The site on this DUF211 domain-containing protein from the TACK group posed a problem of mixed chemistry. Its strands, loops and helix placed nonpolar side chains among acidic and basic ones, so a binder had to cover greasy surface without stranding charges away from water.

Target sequence: MSSRGTVIKKVVLDVLKPLEPSIIEMASRLASISHVNNVIITSVEIDRSTESVKISIEGDDIDMDKIKTAIEELGAVIHSVDEVTSAKRKKTLT

Starting nanobody: QVQLVESGGGLVQVGGSLRLSCVVSGSVSNLGAMGWYRQAPGKRREMVADILSSGRTYYAGSVKGRFTISRDNAKKTSYLQMNNVKPEDTGVYYCRLLSRREYWGQGTQVTVSS

A model of the two together, with the target as the first chain:
């Protein structure tokens, strides 16, 4: 069994959000999630109702279920996962 | 106020086709993004398809190539054409409007039978 596993170090998401909350508030909320170290949100397209953003999340063991839940709780939807960085879990030996 | 009404749900045989419609009524200054979500018993609601005001479309991997979303802005309507349906497509289908906020319809049942 490969329980030694891998961890997700980075994801880049294509996300559609309502105009509120702002990208400032969204970045703060995502950065507060455990194992997230920093969040970059880039506004790609904005109209009178919605905003398409690119969200880059970096961390040491990213929990995609928590990320998805947080995004959905803000009224947003993930349209695609555009980039993923996975790495071997280096510190864990059994 | 703003209401979303789905129609076109029902029973469909495996491999068959079904077309869902969602009409937005009420005062909405911008339609924004229109989408379809579904929820099977015991599962989380999942995105099926989304169409932005620009016309750009997105699909869940499980439906890509089989389902097509479209919109008619003059009629304030989105459509989900479901082709080659499978048993796993069974669920309640909700339309969603993302404008200044999100709006949801009441849902329409789609049941795929063999």
């Amino acid at each position: 069994m490969s329980s030694r596993g891998t961890v997700i170090k980075k994801v880049v998401l294509d996300v559609l959000k309502p105009l509120e909350p702002s990208i400032i508030e969204m970045a703060s909320r995502l950065a507060s999630i455990s194992h997230v170290n920093n969040v970059i949100i880039t506004s790609v397209e904005i109209d009178r109702s919605t905003e398409s953003v690119k969200i880059s999340i970096e961390g040491d063991d990213i929990d995609m279920d928590k990320i998805k839940t947080a995004i959905e709780e803000l009224g947003a939807v993930i349209h695609s996962v555009d980039e993923v960085t996975s790495a071997k879990r280096k510190k864990t030996l059994t | 106020q703003v209401q979303l009404v789905e129609s076109g749900g029902g029973l469909v045989q495996v491999g068959g086709s079904l077309r869902l419609s969602c009409v937005v009524s009420g005062s909405v200054s911008n339609l924004g993004a229109m989408g379809w979500y579904r929820q099977a018993p015991g599962k989380r609601r999942e995105m099926v398809a989304d169409i932005l005001s620009s016309g750009r479309t997105y699909y869940a991997g499980s439906v890509k190539g089989r389902f097509t979303i479209s919109r008619d802005n003059a009629k304030k309507t989105s459509y989900l054409q479901m082709n080659n349906v499978k048993p796993e497509d069974t669920g309640v289908y909700y339309c969603r409007l993302l404008s200044r906020r999100e709006y949801w319809g009441q849902g329409t049942q789609v049941t795929v039978s063999s």

All structures and outcomes here were computed, and none was measured experimentally. Residues were numbered sequentially along each chain, not by an antibody scheme. Each design was built on and compared with the incumbent, the best design up to that point. Mutations were always in the binder.

## Design 1

Asn30Ser + Arg96Tyr + Leu98Phe altered CDR1 and CDR3. Asn30 had rested against target Arg48, Arg96 had hydrogen-bonded to the target's Gly75 backbone, and Leu98 had touched its Leu16, Pro18 and Thr50. Predicted affinity improved, and this became the incumbent.

Ser30 hydrogen-bonded to target Ser49, Tyr96 met Val77, and Phe98 additionally reached Lys17, Ala76 and Val77. Binder Arg100 gained backbone bonds to target Leu19 and Glu20, while binder Ser99 lost its bond to Ser49. Broader nonpolar coverage may have helped, but no single mutation could be credited.

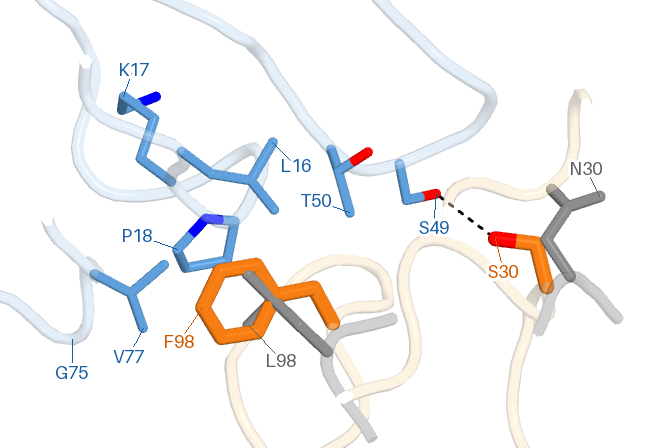
Leu98Phe and Asn30Ser, with old side chains gray, new ones orange, and target residues including Leu16, Pro18, Ser49 and Val77 blue. The close-ups each come from a single predicted structure, whose polar contacts are dashed; the text follows the consensus of the predictions, so the two can differ.

## Design 2

Phe98Met replaced the CDR3 ring lying on the target patch around Leu16 and Pro18. Modelled binding was about the same, and the incumbent stayed. Methionine kept all the ring's partners except Ala76, suggesting that a flexible nonpolar chain could do similar work.

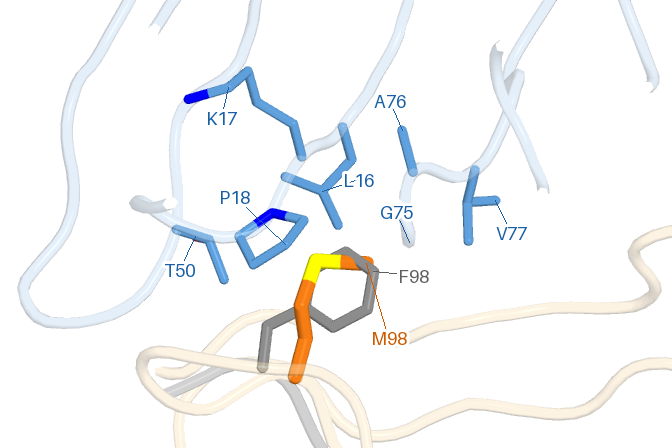
Phe98Met beside target Leu16, Pro18, Ala76 and Val77.

## Design 3

Arg56Pro removed a CDR2 side chain that formed a salt bridge with target Glu45. Predicted binding suffered badly, and the mutation was dropped. The complex could not be placed reliably. Losing the charge pair and constraining the backbone were both plausible causes.

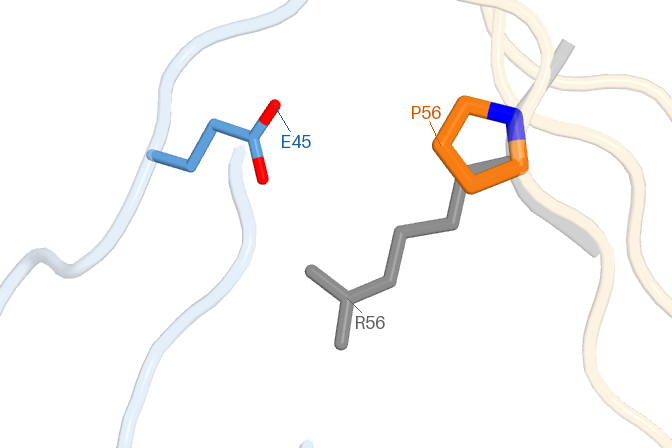
Arg56Pro near target Glu45, with the variant laid onto the incumbent's pose.

## Design 4

Glu102Gln neutralized a CDR3 residue resting against target Gly75. Computed affinity improved, and the mutation was carried forward. Glutamine still touched Gly75, and some contacts elsewhere disappeared, so contacts did not explain the gain. Possibly an amide was less costly to shield from water than a carboxylate.

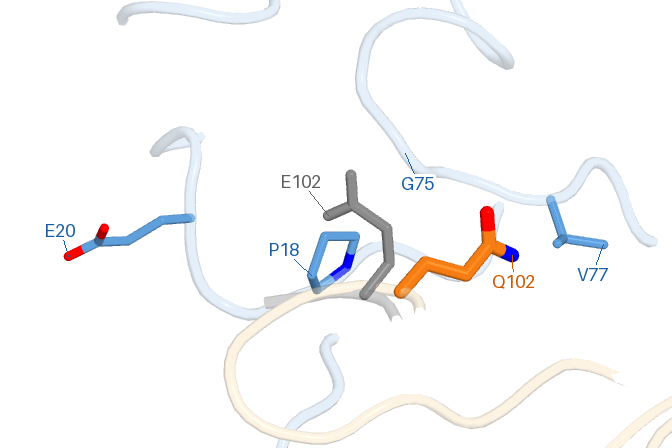
Glu102Gln with target Pro18, Glu20, Gly75 and Val77.

## Design 5

Phe98Leu restored the starting residue where phenylalanine touched target Leu16, Lys17, Pro18, Thr50 and Val77. Binding was predicted to be about the same, and Phe98 stayed. Leucine gave up only Lys17, suggesting that the ring had contributed little to the gain in Design 1.

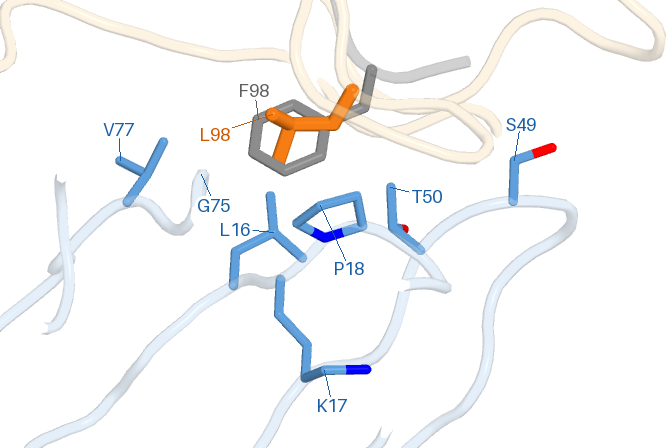
Phe98Leu against target Leu16, Lys17, Pro18, Thr50 and Val77.

## Design 6

Gly32Asn added a side chain where CDR1 grazed target Arg48 and Ser49. Modelled binding suffered heavily, so glycine remained. Asparagine hydrogen-bonded to Ser49, but binder Ser30 lost its contact with Arg48. The new bond probably could not repay crowding or backbone strain in the loop.

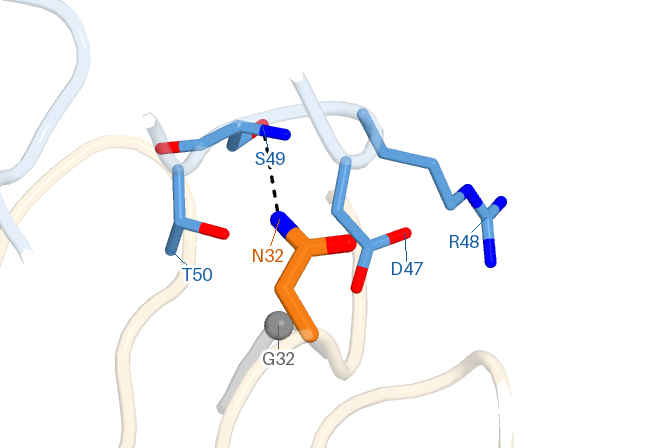
Gly32Asn beside target Asp47, Arg48, Ser49 and Thr50.

## Design 7

Tyr96Val shortened the CDR3 residue that leaned on target Val77. Predicted affinity fell sharply, and the incumbent stood. No dependable binding geometry emerged. A short, branched side chain may have been unable to reach the target from this position.

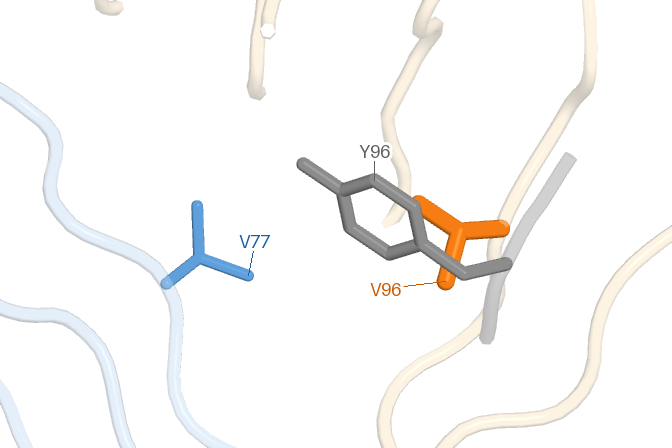
Tyr96Val with target Val77.

## Design 8

Gly32Ala put a methyl group where glycine lightly brushed target Arg48 and Ser49. Computed binding was weaker, and alanine was not kept. It made contact with Ser49 and cost less than asparagine had, consistent with tight space or a backbone shape that favored glycine.

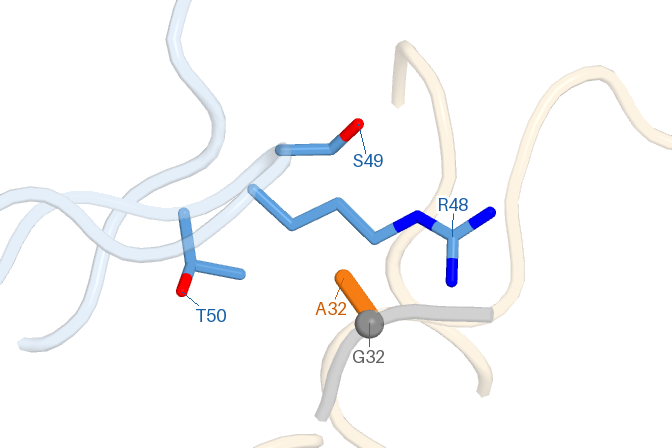
Gly32Ala next to target Arg48, Ser49 and Thr50.

## Design 9

Phe98Val shrank the side chain covering the target's Leu16, Pro18 and Val77 patch. Predicted binding was essentially unaffected, and the incumbent stayed. Valine held Leu16, Pro18 and Thr50 but missed Lys17 and Val77, so the core of the patch seemed sufficient. Binder Arg56 also lost its salt bridge, hinting that Arg56Pro had disturbed more than a charge pair.

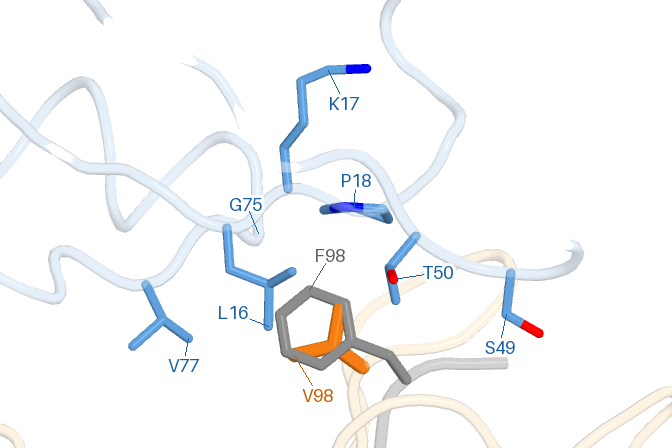
Phe98Val among target Leu16, Pro18, Thr50 and Val77.

## Design 10

Ser53Lys changed a CDR2 residue whose hydrogen bonds engaged target Asp47. Modelled affinity was reduced, and serine was retained. Those bonds vanished, and lysine lay close to target Arg48. Repulsion between the positive charges likely added to the loss, despite the acid nearby.

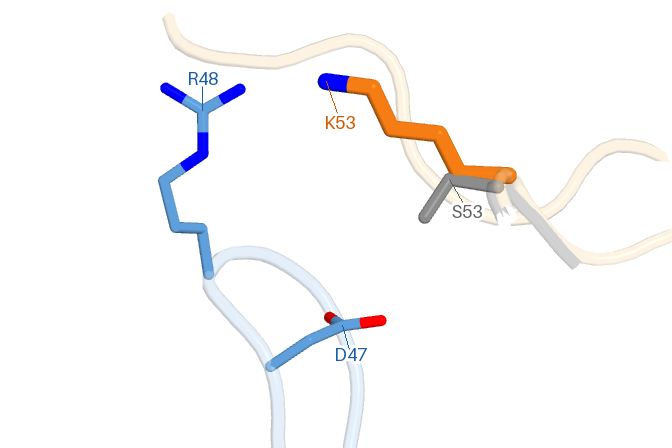
Ser53Lys with target Asp47 and Arg48.

## Design 11

Ser30Ile + Leu52Pro + Tyr58Ala spanned CDR1 and CDR2. On the target, Ser30 had engaged Arg48 and Ser49, Leu52 had touched Leu16, and Tyr58 had lain against His79. Predicted binding was far weaker, and the set was discarded. Without a trustworthy pose, the possible costs of a lost hydroxyl, a constrained backbone and a missing ring could not be separated.

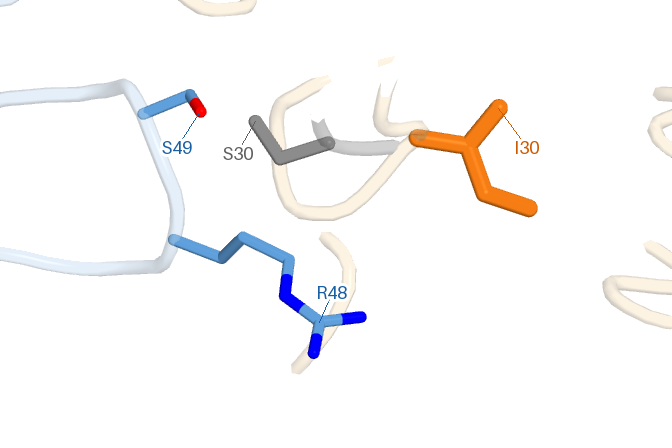
Ser30Ile near target Arg48 and Ser49, with the variant laid onto the incumbent's pose.

## Design 12

Ser53Thr + Tyr58Leu + Arg100Trp altered the CDR2 partners of target Asp47 and His79, and a CDR3 side chain that skimmed target Pro18. Computed binding suffered greatly, and none was kept. Thr53 preserved the Asp47 bonds and Leu58 still touched His79, while Trp100 found no stable partner. These contacts did not account for so large a loss or single out its cause.

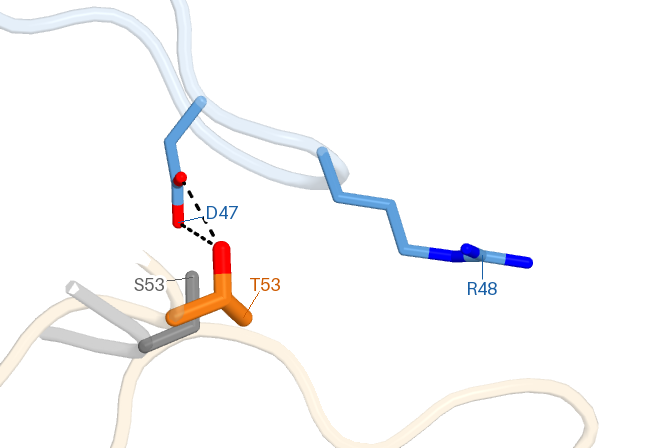
Ser53Thr beside target Asp47 and Arg48.

## Design 13

Arg101Tyr replaced a CDR3 residue in marginal contact with target Pro18. Predicted affinity improved, making this the incumbent. Tyrosine lay against target Glu20, binder Arg100 regained a backbone bond to target Leu19, and binder Leu52 reached target Asp47. The ring may have steadied CDR3 along the target loop.

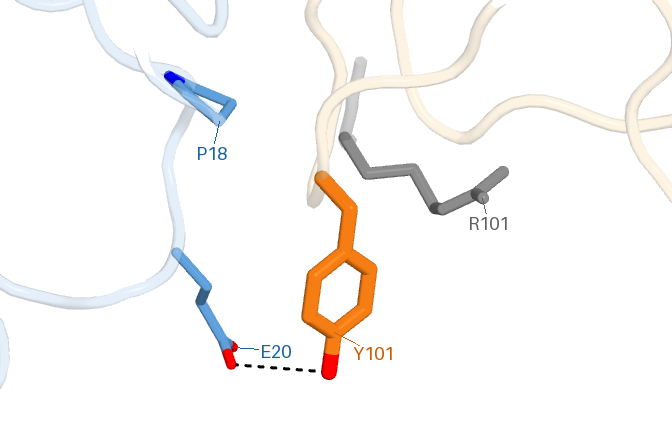
Arg101Tyr with target Pro18 and Glu20.

## Design 14

Asp50Glu lengthened a CDR2 acid that both pressed against and hydrogen-bonded to target His79. Modelled binding was much weaker, so aspartate stayed. Glutamate kept the bond but lost the close packing, and binder Leu52 parted from target Asp47. With charge conserved, the extra methylene probably spoiled the fit.

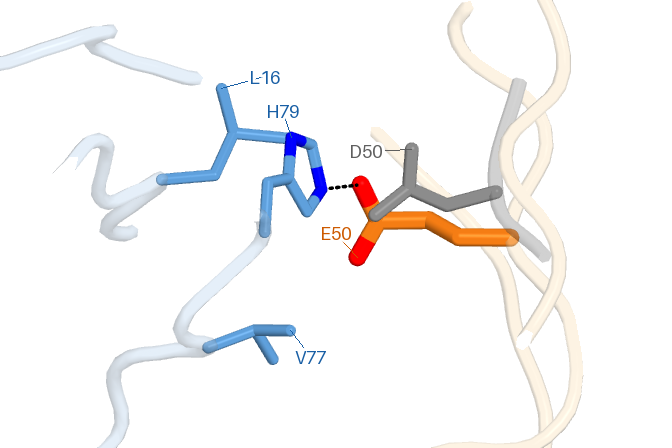
Asp50Glu near target Leu16, Val77 and His79.

## Design 15

Tyr58Asn + Tyr96Arg + Tyr101Gly removed rings that touched target His79, Val77 and Glu20, respectively. Predicted binding was roughly unaffected, and the incumbent remained. Asn58 touched and hydrogen-bonded to His79, Arg96 bonded to the target's Gly75 backbone, and Gly101 made no lasting contact. The polar bonds may have offset lost packing, although the individual effects were unresolved.

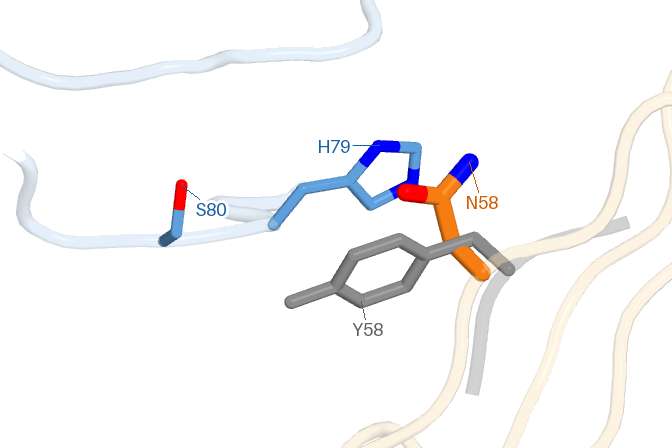
Tyr58Asn beside target His79 and Ser80.

## Design 16

Leu31Ser changed a CDR1 residue that only grazed target Arg48. Computed affinity dropped steeply, and leucine was kept. Serine brushed Arg48 and Ser49, but binder Ser30 lost its hold on both, and binder Ala33 lost a backbone hydrogen bond to target Thr50. Leucine had probably supported the loop shape that positioned its neighbors.

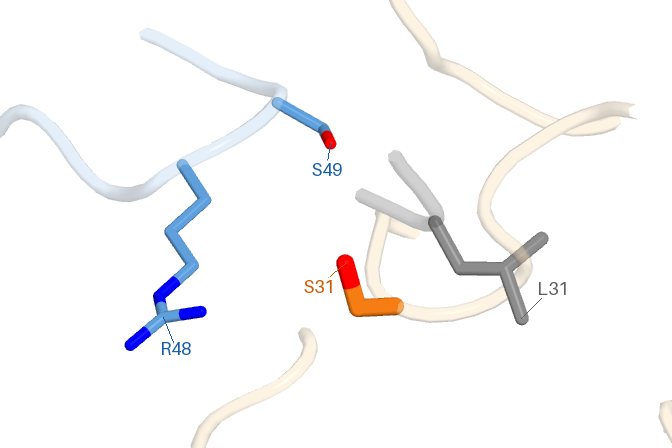
Leu31Ser with target Arg48 and Ser49.

## The resulting binder

Design 13 was the best overall. It carried Asn30Ser + Arg96Tyr + Leu98Phe + Arg101Tyr + Glu102Gln and was predicted to bind far better than the starting nanobody, with a confidently modelled interface.

Final sequence: QVQLVESGGGLVQVGGSLRLSCVVSGSVSSLGAMGWYRQAPGKRREMVADILSSGRTYYAGSVKGRFTISRDNAKKTSYLQMNNVKPEDTGVYYCYLFSRYQYWGQGTQVTVSS

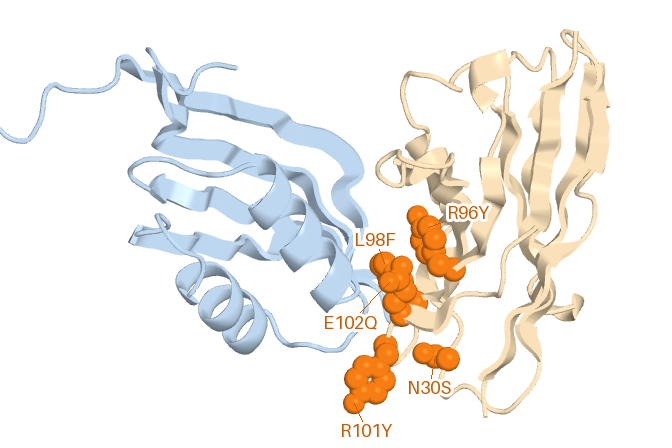
The whole final complex, with the target pale blue, the binder pale orange, and side chains that differ from the start as orange spheres.

The predictions favored a precise fit from CDR1 and CDR2. In CDR1, that meant Ser30 bonding to target Ser49, a supporting leucine at 31 and glycine at 32. In CDR2, it meant the short acid Asp50 at target His79, the small hydroxyl of Ser53 at target Asp47, and Arg56 opposite target Glu45. Binder Leu52 and Tyr58 added packing, and framework Arg44 and Arg45 paired with target Glu72, though none of these was tested alone.

In CDR3, the predictions favored a long side chain at 96, tyrosine at 101 against target Glu20, and neutral glutamine at 102. Position 98 accepted every nonpolar residue tried against target Leu16 and Pro18. The changes to avoid, by the same predictions, were added bulk at 32, serine at 31, a longer acid at 50, positive charge at 53 beside target Arg48, proline at 56 and valine at 96.